# Antibody substitutions against a bacterial dihydroneopterin aldolase/epimerase

The target was a bacterial dihydroneopterin aldolase/epimerase domain-containing protein, possibly one domain of it. The site comprised two helices and their connecting loop, with both hydrophobic and charged side chains.

Target sequence: MRILIEDLTFETILGILPHERTTPQRIRIDCAINYVYSDEQFINYADVASEIVRIMNDARFELIETALNVLASALKERFPLIDGLDLSIRKPDILPYCTVGVQQNFSF

Starting antibody Fv: VH: EVQLVESGGGLVQPGGSLRLSCAASGFTGDYILDHWVRQAPGKGLEWVAAINHETGTTYYADSVKGRFTISADTSKNTAYLQMNSLRAEDTAVYYCSRDSIVRPEAVWGQGTLVTVSS VL: DIQMTQSPSSLSASVGDRVTITCRASQDISIYLAWYQQKPGKAPKLLIYSTDKLESGVPSRFSGSRSGTDFTLTISSLQPEDFATYYCQQDWRQQRTFGQGTKVEIK

All structures and binding effects described here were inferred by computation, not observed. Numbering is sequential along each chain. Antibody residues are marked heavy or light, and unmarked residues belong to the target. Each mutant was built on, and compared with, the baseline: the best design up to that point.

## Heavy Asn52Val and light Ser30Phe

Heavy Asn52 grazed Asp58, and light Ser30 hydrogen-bonded to target Ser50. The mutant ranked higher and became the baseline. Heavy Val52 remained peripheral, while light Phe30 rested against target Ser50, which now hydrogen-bonded to light Tyr32. Adding packing while replacing the lost bond may have helped.

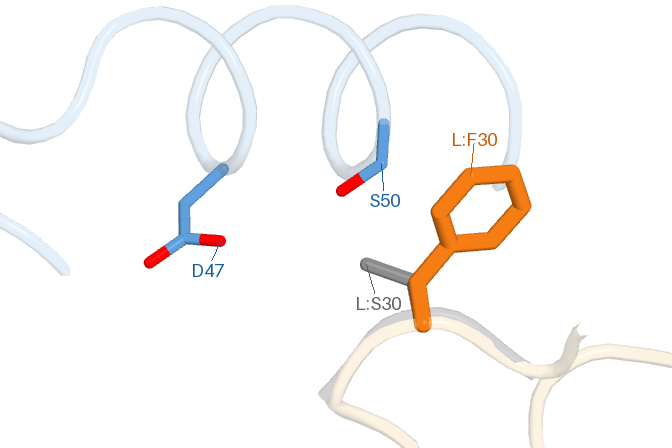
Light Ser30Phe near Asp47 and Ser50, with the old side chain gray, the new one orange and target residues blue. Throughout, dashed lines are the polar contacts of just the one model drawn; the description keeps to bonds found in a majority of the models.

## Heavy Ile101Ala and light Ser50Arg

Heavy Ile101 packed against Ile55, Asp58 and Ala59; light Ser50 hydrogen-bonded to Arg78. This pair ranked far lower and was dropped. No reliable pose emerged, but lost hydrophobic bulk or repulsion from Arg78 could have been responsible.

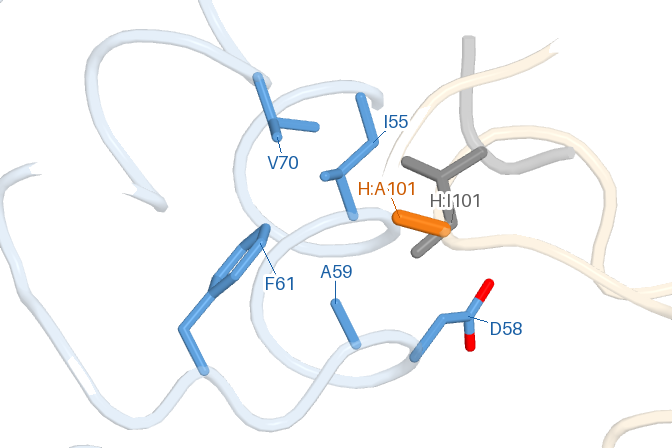
Heavy Ile101Ala near Ile55, Asp58 and Ala59.

## Heavy Tyr31Val and Ile101Val

Heavy Tyr31 lay against Ala59, Phe61, Thr66 and Val70, and heavy Ile101 against Ile55, Asp58 and Ala59. The ranking hardly moved, so the baseline stayed. Heavy Val31 lost only Thr66, heavy Val101 kept Ile55, and light Gln94 gained a hydrogen bond to the Asn57 backbone. The valines apparently preserved enough hydrophobic contact.

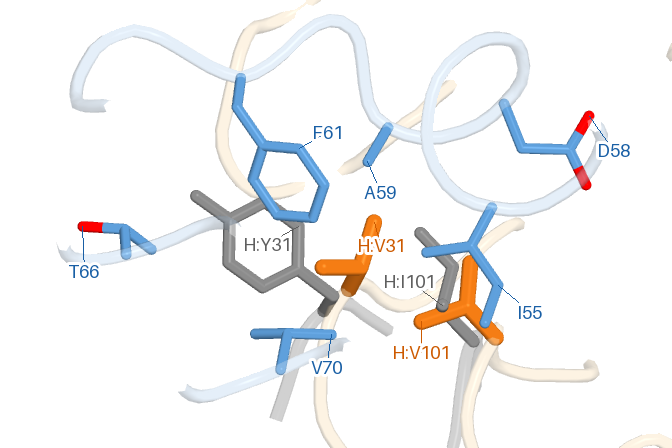
Heavy Tyr31Val and Ile101Val near Ile55, Ala59, Phe61 and Val70.

## Heavy Tyr59Trp and Val102Ile, light Tyr32Thr and Trp92Val

Heavy Tyr59 hydrogen-bonded to the Asp58 backbone, and heavy Val102 touched Ser73 and Ala74. Light Tyr32 hydrogen-bonded to target Ser50 and Glu51 and touched Arg54; light Trp92 covered target Ser50, Val53 and Arg54. The mutant ranked far lower and was discarded. It could not be placed confidently, plausibly because the first helix lost both aromatic partners.

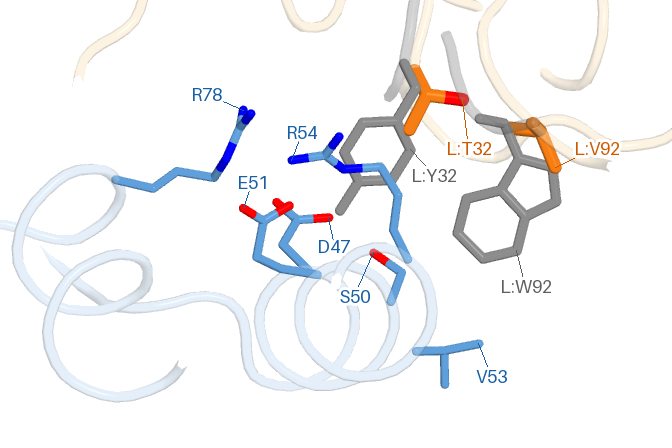
Light Tyr32Thr and Trp92Val, laid onto the earlier pose, near target Ser50, Glu51, Val53 and Arg54.

## Light Tyr32Leu and Ser50Arg

Light Tyr32 hydrogen-bonded to target Ser50 and Glu51, and light Ser50 to Arg78. Replacing both gave a much lower rank, and the baseline stood. The pose was uncertain, but leucine's side chain cannot form hydrogen bonds, and arginine may have repelled Arg78.

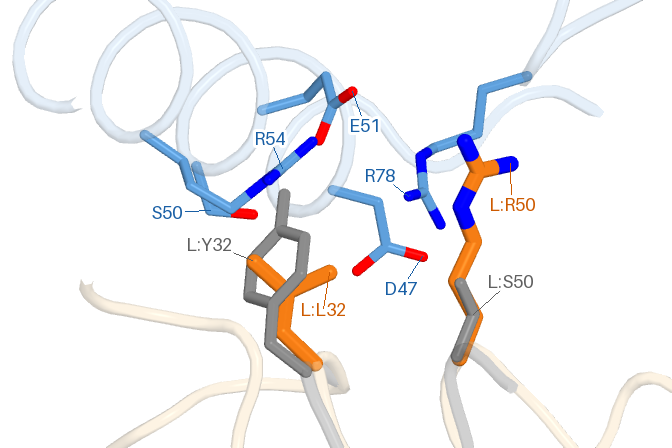
Light Tyr32Leu and Ser50Arg, laid onto the earlier pose, near Glu51, Arg54 and Arg78.

## Light Asp91Gln and Trp92Ile

Light Asp91 just reached Arg54, while light Trp92 covered target Ser50, Val53 and Arg54. Ranking far lower, the mutant was set aside without a dependable pose. Losing the broad indole ring, or a negative charge near Arg54, may explain this.

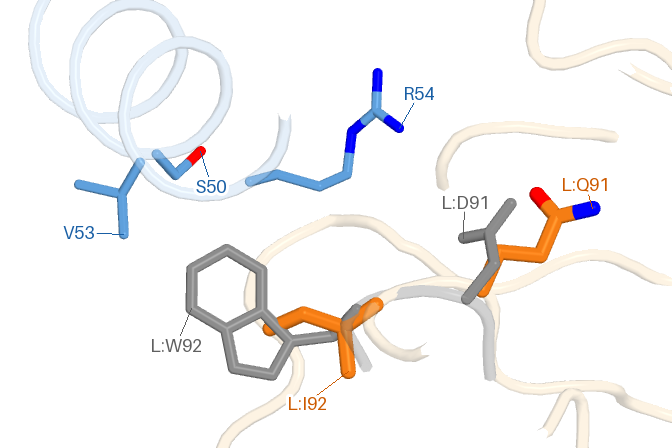
Light Asp91Gln and Trp92Ile near target Ser50, Val53 and Arg54.

## Heavy Val102Ile and light Gln94Met

Heavy Val102 touched Ser73 and Ala74, and light Gln94 hydrogen-bonded to Asp58. The pair ranked higher and was carried forward. Heavy Ile102 additionally reached Glu77, while light Met94 contacted Asp58 without the bond. Extra nonpolar surface may have helped, though neither substitution was tested alone.

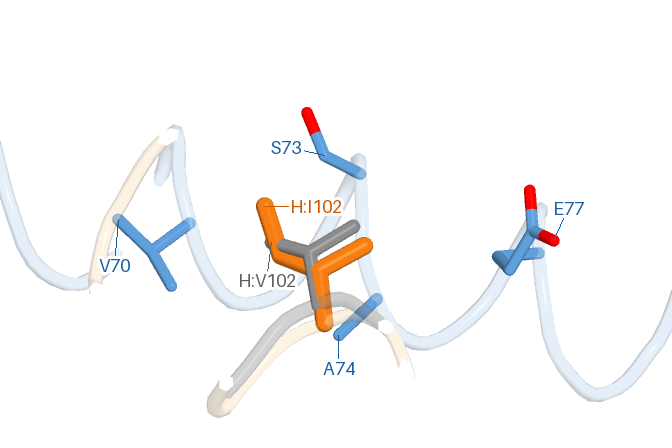
Heavy Val102Ile near Ser73, Ala74 and Glu77.

## Heavy Ile102Lys, light Phe30Thr and Tyr32Glu

Heavy Ile102 contacted Ser73, Ala74 and Glu77. Light Phe30 and light Tyr32 met target Ser50, the tyrosine also engaging Glu51 and Arg54. The rank fell sharply, and the baseline was retained. No trustworthy pose resulted; likely costs included two lost rings and a carboxylate beside Glu51.

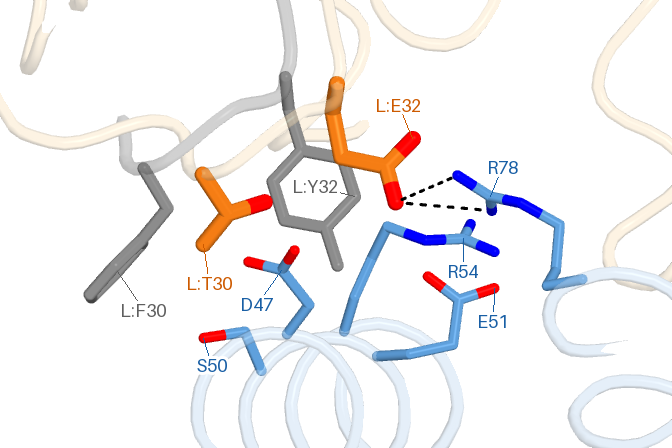
Light Phe30Thr and Tyr32Glu near target Asp47, Ser50 and Glu51.

## Heavy Gly29Tyr, Thr55Asn and Ile101Val

Heavy Gly29 had no stable contact, heavy Thr55 brushed Ala59 and Arg60, and heavy Ile101 touched Ile55, Asp58 and Ala59. A higher rank made this the baseline. Heavy Asn55 hydrogen-bonded to the Ala59 and Arg60 backbones, a plausible source of the gain, since heavy Tyr29 found no lasting partner and heavy Val101 packed only against Ile55.

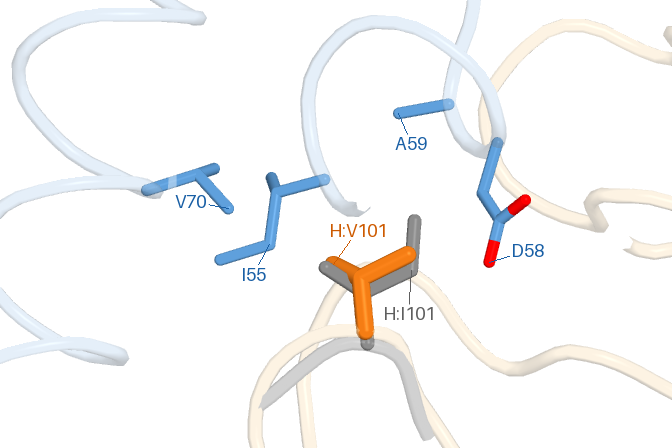
Heavy Ile101Val near Ile55, Asp58 and Ala59.

## Heavy Ile102Val and light Tyr32Gly

Heavy Ile102 met Ser73, Ala74 and Glu77; light Tyr32 engaged target Ser50, Glu51 and Arg54. The mutant ranked far lower and was not kept. Its pose was unresolved. Earlier baselines had carried heavy Val102, so removing the tyrosine was the likelier cause.

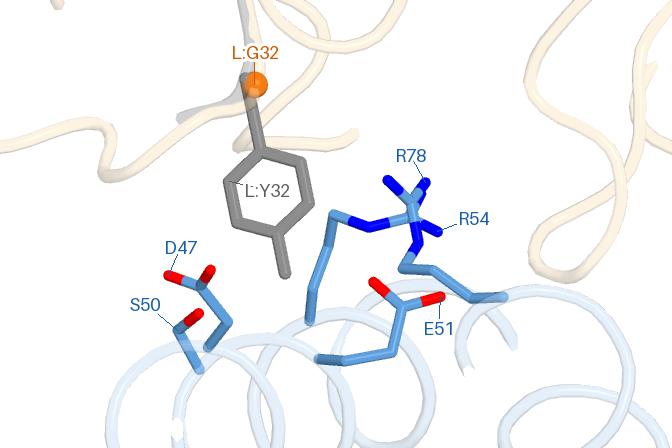
Light Tyr32Gly, laid onto the earlier pose, near target Ser50, Glu51 and Arg54.

## Heavy Arg103Lys and Glu105Gln, light Thr51Ala and Arg93Ile

Heavy Arg103 formed a salt bridge with Glu77, and light Arg93 grazed Asp58; heavy Glu105 and light Thr51 lacked stable contacts. The combination ranked higher and was adopted. None of the new residues consistently touched the target. Heavy Asn55 gained Glu62, heavy Val101 traded Ile55 for Ala74, heavy Tyr31 lost Phe61 and Thr66, and heavy Glu54 approached the like-charged Glu62. These contacts did not explain the gain.

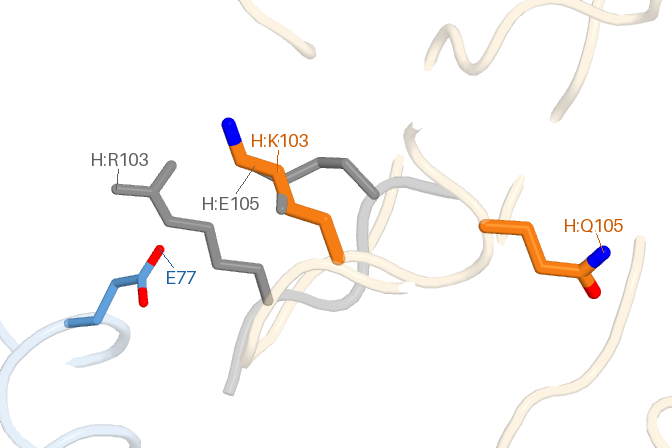
Heavy Arg103Lys and Glu105Gln with target Glu77.

## Heavy Tyr31Phe, Tyr59Asp and Ile102Glu

Heavy Tyr31 touched Ala59 and Val70, heavy Tyr59 hydrogen-bonded to Arg60 and the Asn57 and Asp58 backbones, and heavy Ile102 contacted Ala74, Glu77 and Arg78. A far lower rank left the baseline in place. There was no credible pose, but the new carboxylates may have been repelled by Asp58 and Glu77.

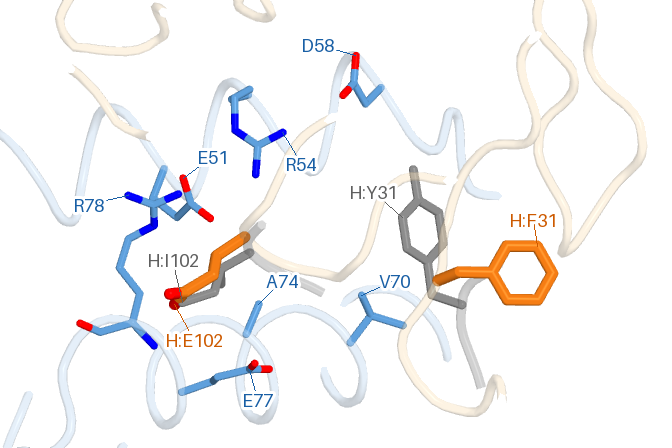
Heavy Tyr31Phe and Ile102Glu near Val70, Ala74, Glu77 and Arg78.

## Heavy Val101Arg and light Asp91Glu

Heavy Val101 rested against Ala74, and light Asp91 formed a salt bridge with Arg54. This mutant ranked much lower and was dropped. Its placement was uncertain. Arginine probably suited the hydrophobic patch poorly, although the longer glutamate could also have disturbed the bridge.

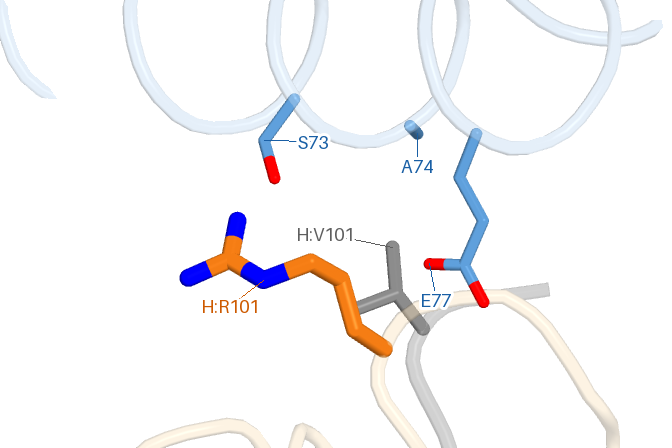
Heavy Val101Arg, laid onto the earlier pose, near Ser73, Ala74 and Glu77.

## Heavy Ala106Pro and light Gln95Pro

Neither original residue had a persistent target contact. The mutant ranked higher and replaced the baseline. The prolines also lacked such contacts, but heavy Tyr29 now hydrogen-bonded to Glu77, heavy Tyr31 regained Phe61 and Thr66, and heavy Glu54 left Glu62. Heavy Val101 lost Ala74, and heavy Ile102 lost Glu77. Proline restricts the backbone and may have favorably shaped the CDR3 loops.

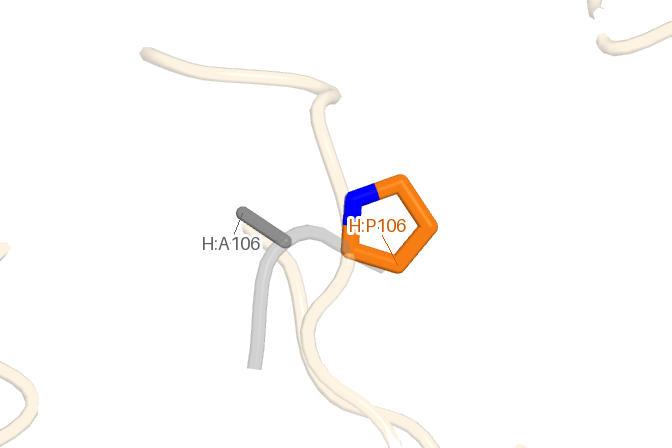
Heavy Ala106Pro, with no target residue close enough to draw.

## Heavy Tyr31Asn and light Arg96His

Heavy Tyr31 covered Ala59, Phe61, Thr66 and Val70; light Arg96 formed a salt bridge with Asp58 while lying near Arg54. The pair ranked lower and was not retained. Heavy Asn31 kept only Val70, light His96 scarcely reached Asp58, heavy Tyr29 lost Glu77, and heavy Pro104 lost Arg54. Reduced hydrophobic packing, the broken bridge or both probably contributed.

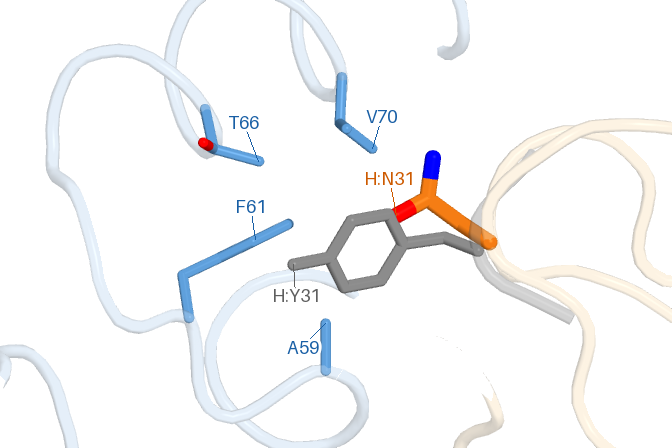
Heavy Tyr31Asn near Ala59, Phe61, Thr66 and Val70.

## Heavy Asp30Ser and Ile102Val

Heavy Asp30 had no regular target partner, and heavy Ile102 touched Val70, Ser73 and Ala74. The mutant ranked about level, leaving the baseline unchanged. Heavy Val102 kept Ser73 and Ala74, while heavy Tyr29 lost its bond to Glu77. Isoleucine's extra carbon seemed to matter little.

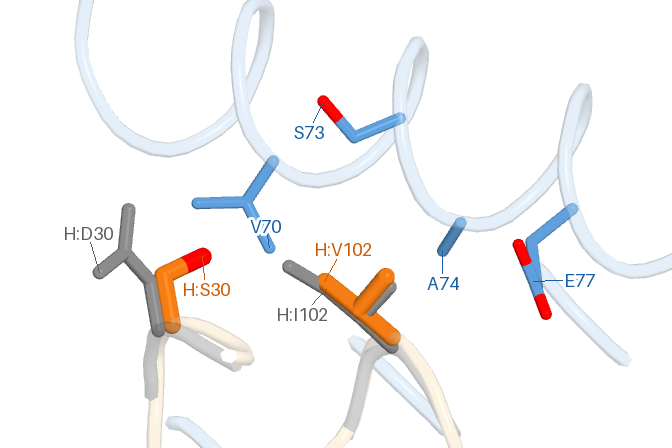
Heavy Asp30Ser and Ile102Val with target Val70, Ser73, Ala74 and Glu77.

## The resulting design

The best design was the baseline established by heavy Ala106Pro and light Gln95Pro. It ranked far higher than the start, with a confidently predicted interface.

Final Fv: VH: EVQLVESGGGLVQPGGSLRLSCAASGFTYDYILDHWVRQAPGKGLEWVAAIVHENGTTYYADSVKGRFTISADTSKNTAYLQMNSLRAEDTAVYYCSRDSVIKPQPVWGQGTLVTVSS VL: DIQMTQSPSSLSASVGDRVTITCRASQDIFIYLAWYQQKPGKAPKLLIYSADKLESGVPSRFSGSRSGTDFTLTISSLQPEDFATYYCQQDWIMPRTFGQGTKVEIK

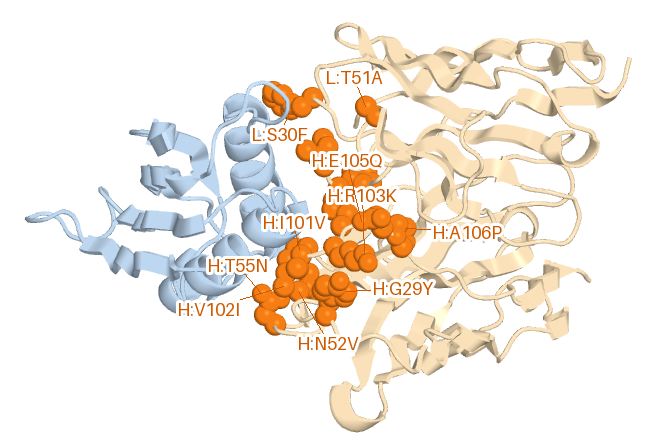
The final complex, with the target pale blue, the binder pale orange and side chains differing from the start as orange spheres.

## What the predictions favored

Along the first helix, the predictions favored light-chain aromatics: light Tyr32 hydrogen-bonding to target Ser50 and Glu51, light Trp92 against Val53 and Arg54, and light Phe30 against target Ser50. Light Ser50 offered Arg78 a small polar partner, and light Arg96 paired with Asp58.

The patch formed by Ile55, Ala59, Phe61, Val70 and Ala74 suited tyrosine or valine at heavy 31, and valine or isoleucine at heavy 101 and 102. Heavy Asn55 and heavy Tyr59 supplied hydrogen bonds to the backbone from Asn57 to Arg60. Prolines at heavy 106 and light 95 appeared, as a pair, to help indirectly.

The predictions disfavored mutants that replaced light Tyr32 or light Trp92, put charges at heavy 101 or 102, or introduced arginine near Arg78 or carboxylates near Glu51 and Asp58. Because every mutant combined substitutions, these single-position preferences remained inferences.